# Side-chain replacements in a nanobody against a DUF4430 protein

The starting design was a nanobody that sat with its CDR2 along a strand of the target, a DUF4430 domain-containing protein from Candidatus Magasanikbacteria. Every structure described here, and every gain, loss or lack of change, was computed rather than measured.

Target sequence: MRIYKLTALLLALPILGLGCSSSQKVTTNVYTVNIQTSEEQTTTRIVSLPEEEITMNDLLDAVGIQTKEITQGEHVIITSFDGVIATKSKAWHLYLNNYPATLTNLAHMPVRASDIIEWKYESN

Starting nanobody: QVQLQESGGGLVQAGGSLRLSCAASGRGFSTYNVGWFRQAPGKEREFVATVSGDAVLYVYADFVKGRFTLSRDNAKNMVYLQMNSLKPEDTAVYYCGANNGPRIFTSAKDVDYWGQGTQVTVSS

A model of the two together, with the target as the first chain:
Amino acid sequence: MRIYKLTALLLALPILGLGCSSSQKVTTNVYTVNIQTSEEQTTTRIVSLPEEEITMNDLLDAVGIQTKEITQGEHVIITSFDGVIATKSKAWHLYLNNYPATLTNLAHMPVRASDIIEWKYESN
Amino acid sequence: QVQLQESGGGLVQAGGSLRLSCAASGRGFSTYNVGWFRQAPGKEREFVATVSGDAVLYVYADFVKGRFTLSRDNAKNMVYLQMNSLKPEDTAVYYCGANNGPRIFTSAKDVDYWGQGTQVTVSS
Repeated sequence: MRIYKLTALLLALPILGLGCSSSQKVTTNVYTVNIQTSEEQTTTRIVSLPEEEITMNDLLDAVGIQTKEITQGEHVIITSFDGVIATKSKAWHLYLNNYPATLTNLAHMPVRASDIIEWKYESN
Repeated sequence: QVQLQESGGGLVQAGGSLRLSCAASGRGFSTYNVGWFRQAPGKEREFVATVSGDAVLYVYADFVKGRFTLSRDNAKNMVYLQMNSLKPEDTAVYYCGANNGPRIFTSAKDVDYWGQGTQVTVSS
């Protein structure tokens, strides 16, 4: 004779919301880079990062853009941007918040998510 | 905390060049963003160019179109505006302005300290 009545004692263990809650709080900031390769072709790259301020070098790395640079009179000159090579007639120019900008160090230029960043491949 | 004194203004023929200087006195010059604004008669102060305190970031008004070059010497507490290919419409009083903080400025409302101005007159 077997005892075959298993009252499934559902332990009313409170299902703690452990599986439904994450202790990981991540505040993200959306960074945008606009890339103009011709007057009619603009692409946008976007990345979300926890930092409220980063460097231009961090931004380009995060969106997967490789650059080659030289220094001219302490200013950075981009010789290649995302595989597009500067020539004597066309160069890469930075625009920050719709203003032309130059910089001396990609690793030290601050960028915020509120900034409008454009890199344009355009005539000198 | 910083005092600014402009110099180098004057009368020049169209197509000519001038170099404006902004001398700073006071402590912590390298922490100040410094820029140039101009004011023609009957007009509001107009942004010309700004450089960050660490001399990494340079921003120009669109009308500059490569004619003006901003430079900064933190060892000498100097900012320079080299103005080339001058036009009669560049005639104005040029003001040096500064703020102390991480935000580079392009608006006169964000300037905390002003110089007295230097007159530039471009004759046709």

Residues are numbered sequentially along each chain, without an antibody numbering scheme. The binder's Val56, Tyr58 and Tyr60 formed backbone-to-backbone hydrogen bonds with the target's Thr104, Thr102 and Pro100, respectively, much as neighbouring strands pair in a sheet. The binder's Phe47 in the framework, Val59 in CDR2 and Thr106 in CDR3 gathered around target Tyr99, while its Val56 and Leu57 shared target Met109. Each variant was made from, and compared with, the best design so far, called the template.

1. The first variant, p.Leu57Thr/p.Tyr58Gly, changed two neighbours in CDR2. Leu57 had rested against target Leu96 and Met109, and Tyr58 against target His75 and Thr102. Predicted binding was greatly reduced, and the nanobody could not be placed on the target with confidence. Losing a hydrophobic side chain and an aromatic ring probably stripped away too much contact surface, though the two effects could not be separated.

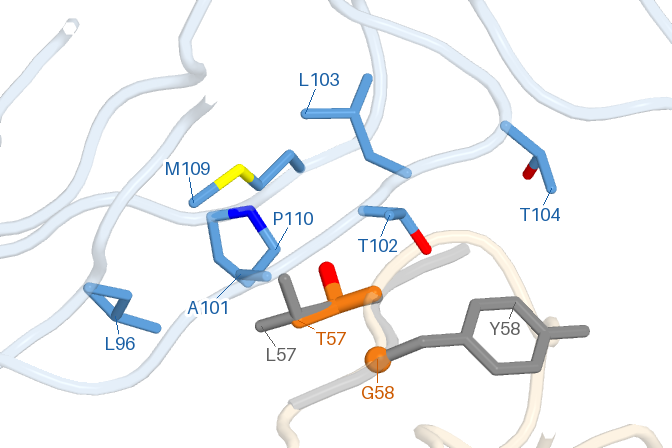
Replacements p.Leu57Thr/p.Tyr58Gly are overlaid on the template near target Leu96, Thr102 and Met109, with old side chains gray, new ones orange and target residues blue. Each close-up shows one of several predicted models, with close polar atoms joined by dashes; the description keeps to bonds found in a majority of the models.

2. In p.Tyr58Leu/p.Arg103Met, leucine replaced the ring beside target His75 and Thr102, and methionine replaced a CDR3 arginine that lay against target Arg112. Computed binding went down sharply, leaving no reliable arrangement of the complex. Removing one of two adjacent positive charges might have eased repulsion, but any such relief was apparently outweighed by what the pair of replacements cost.

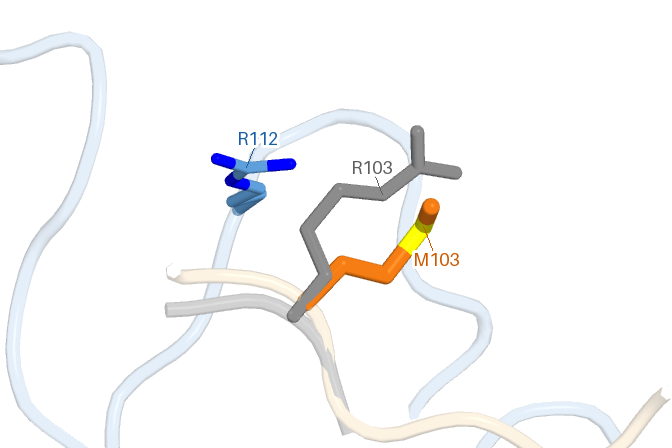
The p.Arg103Met replacement is overlaid on the template beside target Arg112.

3. The single replacement p.Tyr58Ala trimmed the side chain that touched target His75 and Thr102 to a methyl group. The predicted effect was strongly negative, and the binder's position became uncertain. Alanine could in principle have made the same backbone hydrogen bond to target Thr102, so the tyrosine side chain itself seemed to matter, perhaps by holding the paired backbones together.

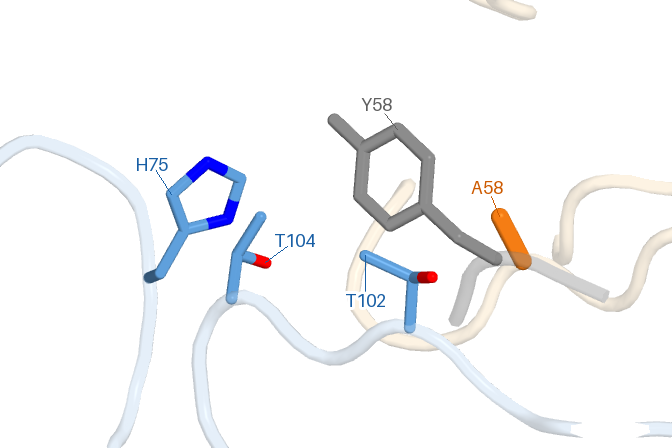
The site of p.Tyr58Ala is shown with target His75, Thr102 and Thr104.

4. Variant p.Ala55Asn/p.Pro102Val altered both CDR2 and CDR3. The binder's Ala55 had made a backbone hydrogen bond to target Thr104, while its Pro102 had only grazed target Arg112. The modelled interface improved, and this variant became the template. Asn55 kept the backbone bond and added a hydrogen bond to target Glu74, whereas Val102 merely brushed target Glu53 and Arg112. An amide donating to a carboxylate offered a plausible explanation, although this variant alone could not assign the credit. In the new template, binder Arg103 also formed a salt bridge with target Asp115, and binder Tyr58 leaned on target His75 while holding target Thr102 through the backbone.

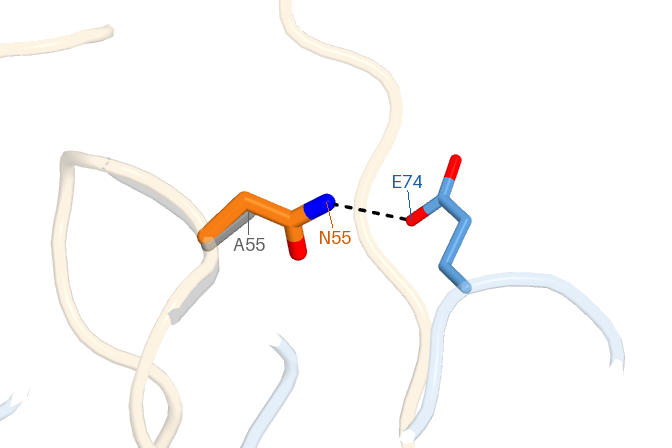
The p.Ala55Asn replacement appears beside target Glu74.

5. Next, p.Tyr58Asp put a short acidic side chain in place of the ring that leaned on target His75. This was predicted to impair binding severely, and no dependable model of the complex emerged. Aspartate offered little surface to lay against a histidine, and its charge was probably costly to shield from water.

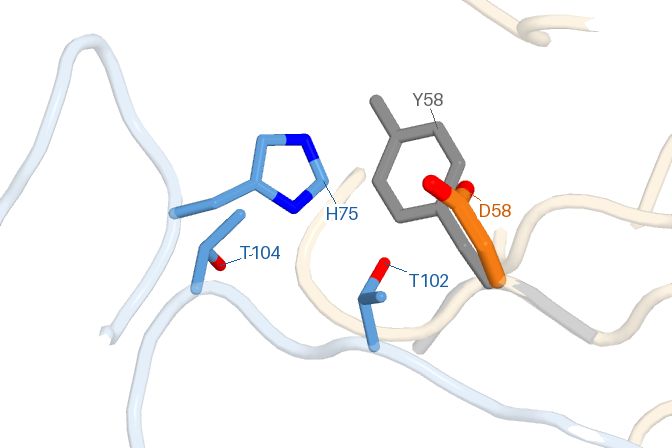
An overlay on the template shows p.Tyr58Asp among target His75, Thr102 and Thr104.

6. With p.Val56Arg/p.Tyr58Gly, both replacements fell on residues paired with the target's backbone. Val56 had also nestled against target His108 and Met109, and Tyr58 against target His75. The modelled interface deteriorated badly, and the new contacts could not be established. Loss of the tyrosine could have been enough to explain this, so the variant said little about arginine at binder position 56.

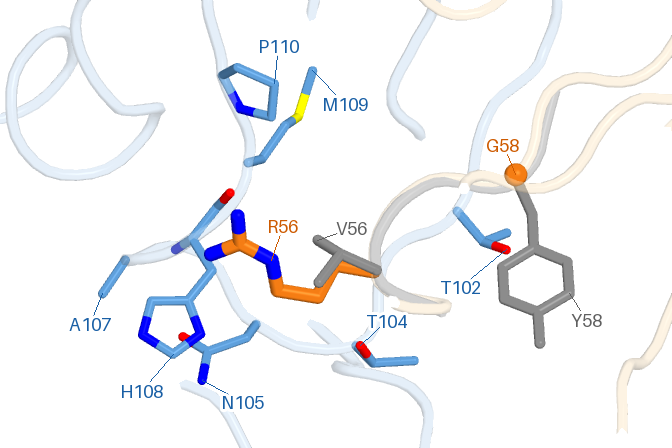
Replacements p.Val56Arg/p.Tyr58Gly are superposed on the template near target Thr102, Thr104, His108 and Met109.

7. The replacement p.Val59Ile added one carbon to the CDR2 valine that sat against target Tyr99. Computed binding went down steeply, with no trustworthy placement of the binder. No contacts were available to explain so large an effect. One possibility was that isoleucine, branched right next to the backbone like valine, had little freedom to steer its extra bulk into a suitable space.

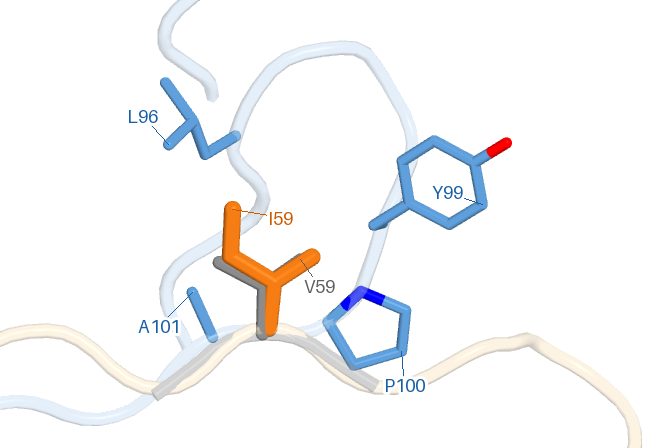
Target Leu96, Tyr99, Pro100 and Ala101 surround p.Val59Ile in an overlay on the template.

8. In p.Tyr58Val, the aromatic neighbour of target His75 gave way to a small hydrophobic residue common in strands. Predicted binding was much reduced, and the nanobody found no well-defined position. A tendency to form strands was apparently insufficient here, presumably because valine lacked the reach and flat face of the ring.

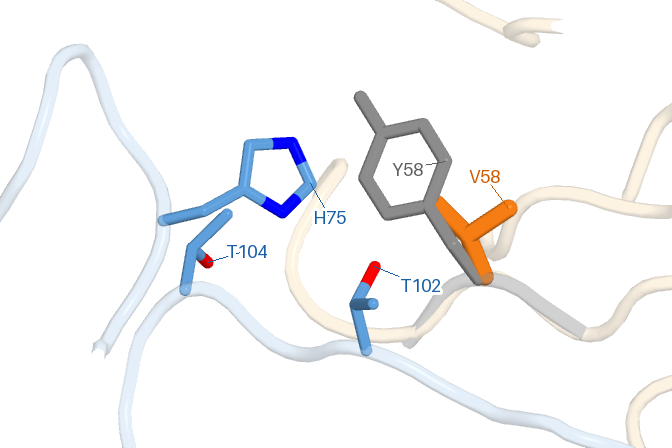
The p.Tyr58Val replacement is laid over the template beside target His75, Thr102 and Thr104.

9. Variant p.Val59Gly/p.Arg103Tyr removed the side chain touching target Tyr99 and exchanged the arginine that met target Arg112 and Asp115 for an aromatic residue. The predicted effect was heavily negative, and the geometry of the complex was left unresolved. Glycine would have loosened the backbone and given up a hydrophobic contact, while tyrosine could not have kept the salt bridge. Either or both might have been responsible.

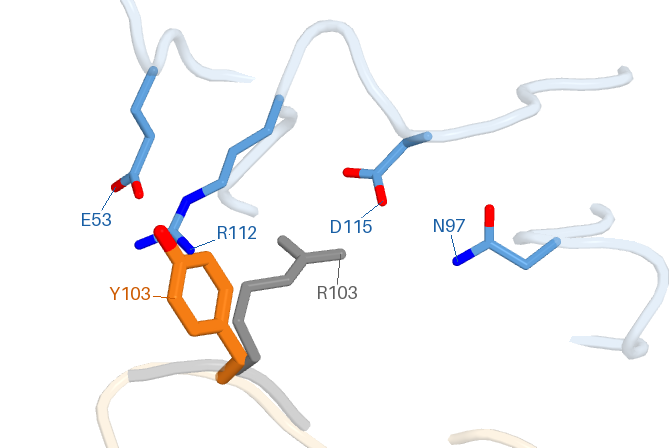
An overlay on the template shows p.Arg103Tyr with target Glu53, Asn97, Arg112 and Asp115.

10. The replacement p.Val102Pro restored the original CDR3 proline, where valine had made only glancing contact with target Glu53 and Arg112. Predicted binding was essentially unchanged, so the template kept Val102. Proline again just skimmed target Arg112. Because this variant differed from the starting design only by Asn55, it indicated that the asparagine had supplied the gain in variant 4, probably through its bond to target Glu74.

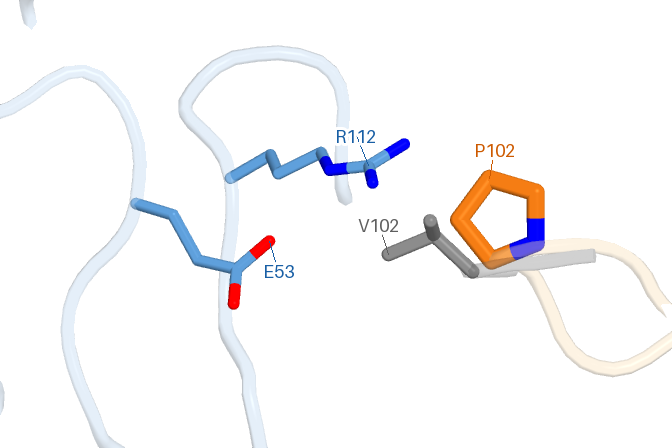
The site of p.Val102Pro is shown with target Glu53 and Arg112.

11. Two CDR3 residues changed in p.Arg103Phe/p.Thr106Ser. Arg103 had lain against target Arg112 and paired with target Asp115, and Thr106 had touched target Tyr99. Together the replacements were predicted to impair binding greatly, and no convincing docked arrangement remained. Phenylalanine had no charge to offer the aspartate, and serine lacked a methyl group that might have helped cover the target's tyrosine, but their separate costs were unknown.

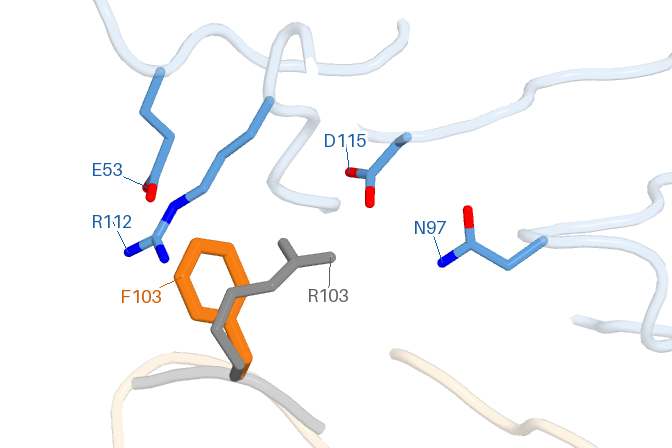
The p.Arg103Phe replacement is superposed on the template near target Glu53, Asn97, Arg112 and Asp115.

12. Variant p.Tyr58Leu placed leucine, this time on its own, at the position that contacted target His75. The modelled interface deteriorated markedly, to the point that the binder could not be reliably positioned. Even a fairly large hydrophobic side chain did not stand in for tyrosine, which suggested that the flat ring, its hydroxyl group or both were needed.

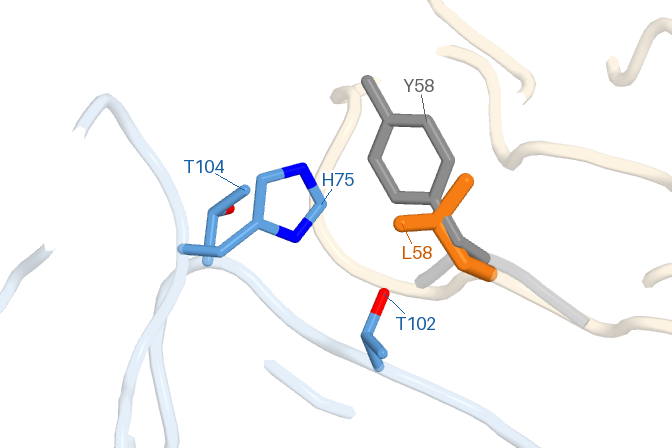
Target His75, Thr102 and Thr104 are drawn around p.Tyr58Leu, overlaid on the template.

13. With p.Val59Met, a long, unbranched side chain replaced the valine next to target Tyr99. Computed binding went down. The complex was still defined, with methionine touching target Tyr99 and reaching target Leu96 as well. The contacts alone did not explain the decline; the cost of ordering a flexible chain, or an imperfect fit, may have exceeded the value of the added reach.

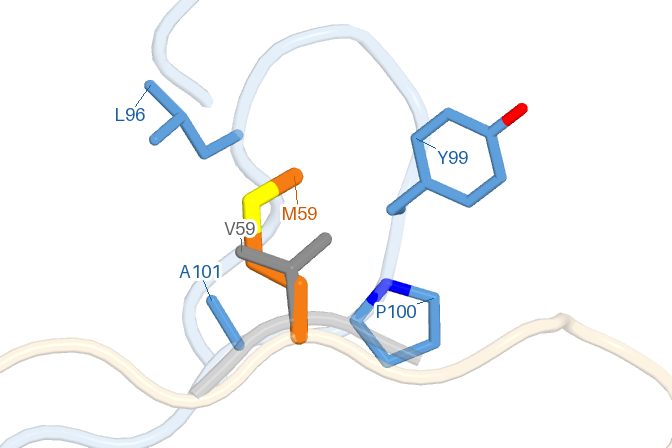
The p.Val59Met replacement appears among target Leu96, Tyr99, Pro100 and Ala101.

14. The replacement p.Val56Phe introduced a ring where valine had contacted target His108 and Met109 and bonded to the backbone of target Thr104. Predicted binding was drastically reduced, and the model gave no clear account of where the nanobody sat. With the two backbones held so close, there was probably too little room for phenylalanine.

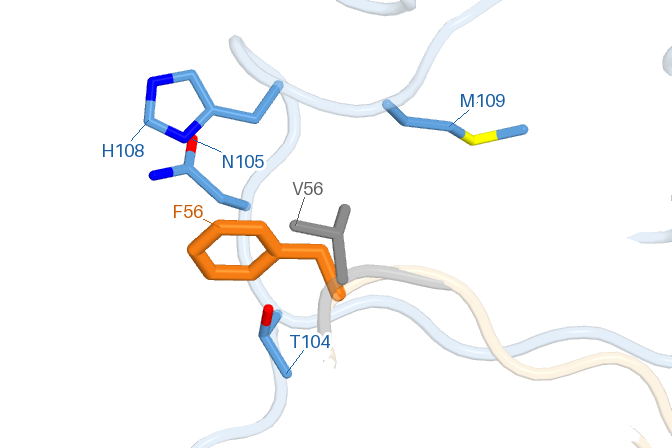
An overlay on the template places p.Val56Phe near target Thr104, Asn105, His108 and Met109.

15. In p.Val59Leu, the valine against target Tyr99 was exchanged for a side chain that branched one carbon farther out. The modelled interface improved greatly, and the variant became the template. Leu59 touched target Leu96, Tyr99 and Ala101, while binder Leu57 gave up its contact with target Leu96. Leucine's forked tip seemed to fill this hydrophobic patch. Since isoleucine and methionine, both of similar size, had lowered computed binding, shape was the likely distinction.

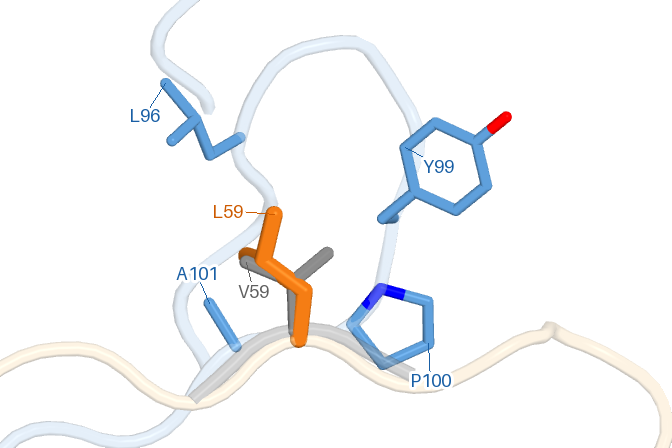
The site of p.Val59Leu is shown with target Leu96, Tyr99, Pro100 and Ala101.

16. Variant p.Val56Arg/p.Tyr58Ala put a long, charged residue in place of the valine beside target His108 and Met109, and removed the ring beside target His75. The predicted effect was severely negative, with no credible bound arrangement. Alanine at binder position 58 had already been damaging alone, so arginine's share remained unclear. The presence of Leu59 evidently did not compensate.

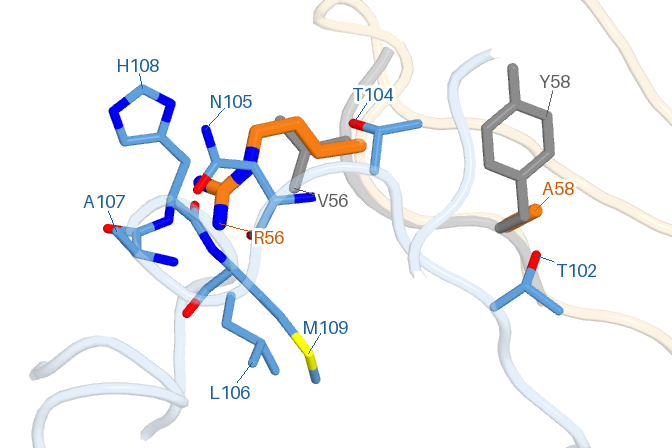
Replacements p.Val56Arg/p.Tyr58Ala are laid over the template near target Thr102, Thr104, His108 and Met109.

17. The replacement p.Arg103Lys exchanged one basic residue for another at the CDR3 position that lay against target Arg112 and formed the salt bridge to target Asp115. Computed binding dropped a long way, and the binder's placement became doubtful. Positive charge alone therefore seemed insufficient. Arginine's flat guanidinium group may have stacked on the target's arginine, despite their like charges, while also bonding to the aspartate, a double role that lysine would have filled poorly.

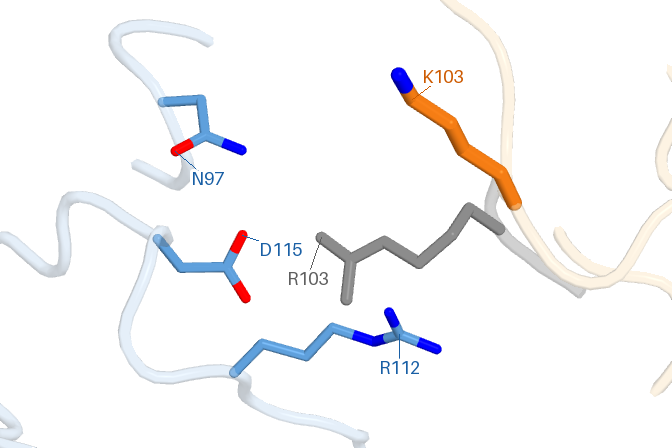
The p.Arg103Lys replacement is overlaid on the template with target Asn97, Arg112 and Asp115.

18. Adjacent CDR2 residues changed in p.Tyr58Leu/p.Leu59Pro. Tyr58 had rested on target His75, and Leu59 had covered target Leu96, Tyr99 and Ala101. The pair was predicted to impair binding profoundly, and no firm picture of the interface was obtained. Leucine at binder position 58 had been costly by itself, and proline may have added to the damage by bending the paired backbone and uncovering the hydrophobic patch.

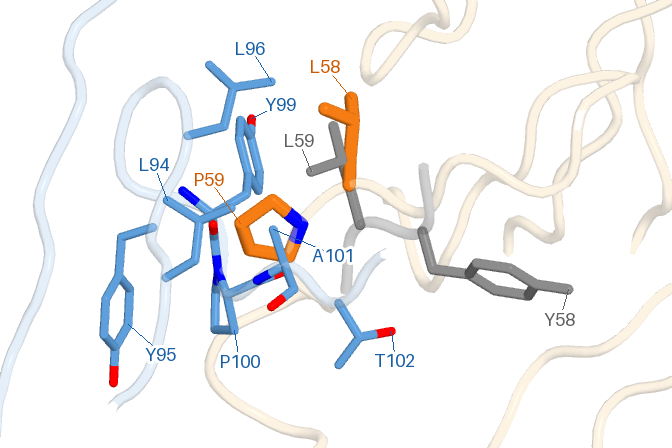
An overlay on the template shows p.Tyr58Leu/p.Leu59Pro near target Leu96, Tyr99, Ala101 and Thr102.

The best design overall was variant 15, which carried p.Ala55Asn/p.Val59Leu/p.Pro102Val relative to the start. Its predicted binding was greatly improved over that of the starting nanobody, and its interface was modelled with confidence.

Final nanobody: QVQLQESGGGLVQAGGSLRLSCAASGRGFSTYNVGWFRQAPGKEREFVATVSGDNVLYLYADFVKGRFTLSRDNAKNMVYLQMNSLKPEDTAVYYCGANNGVRIFTSAKDVDYWGQGTQVTVSS

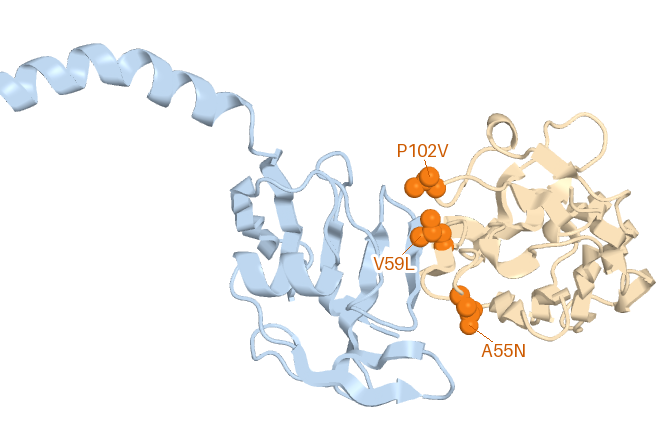
The whole final complex is shown with the target pale blue, the binder pale orange and the side chains that differ from the start as orange spheres.

For this target, the predictions favored a binder whose residues 56, 58 and 60 paired backbone to backbone with target Thr104, Thr102 and Pro100, supported by closely fitted side chains. In CDR2, that meant asparagine at 55 to hydrogen-bond with target Glu74, a compact valine at 56 against target His108 and Met109, tyrosine at 58 against target His75, and leucine at 59 on the patch formed by target Leu96, Tyr99 and Ala101. In CDR3, they favored arginine at 103 beside target Arg112 and Asp115, while position 102 accepted proline or valine. The best design also kept Leu57 on target Met109, and Phe47 and Thr106 on target Tyr99, though none of these was varied alone.

The changes to avoid, by the same predictions, were small, aliphatic or acidic residues at binder position 58, where no other aromatic residue was tried, a bulky ring at 56, and isoleucine or methionine at 59. Every variant lacking the binder's Arg103 also fared badly, even the one with lysine. At the central positions, computed binding appeared to depend on the exact shape of a side chain as well as on its charge or hydrophobicity.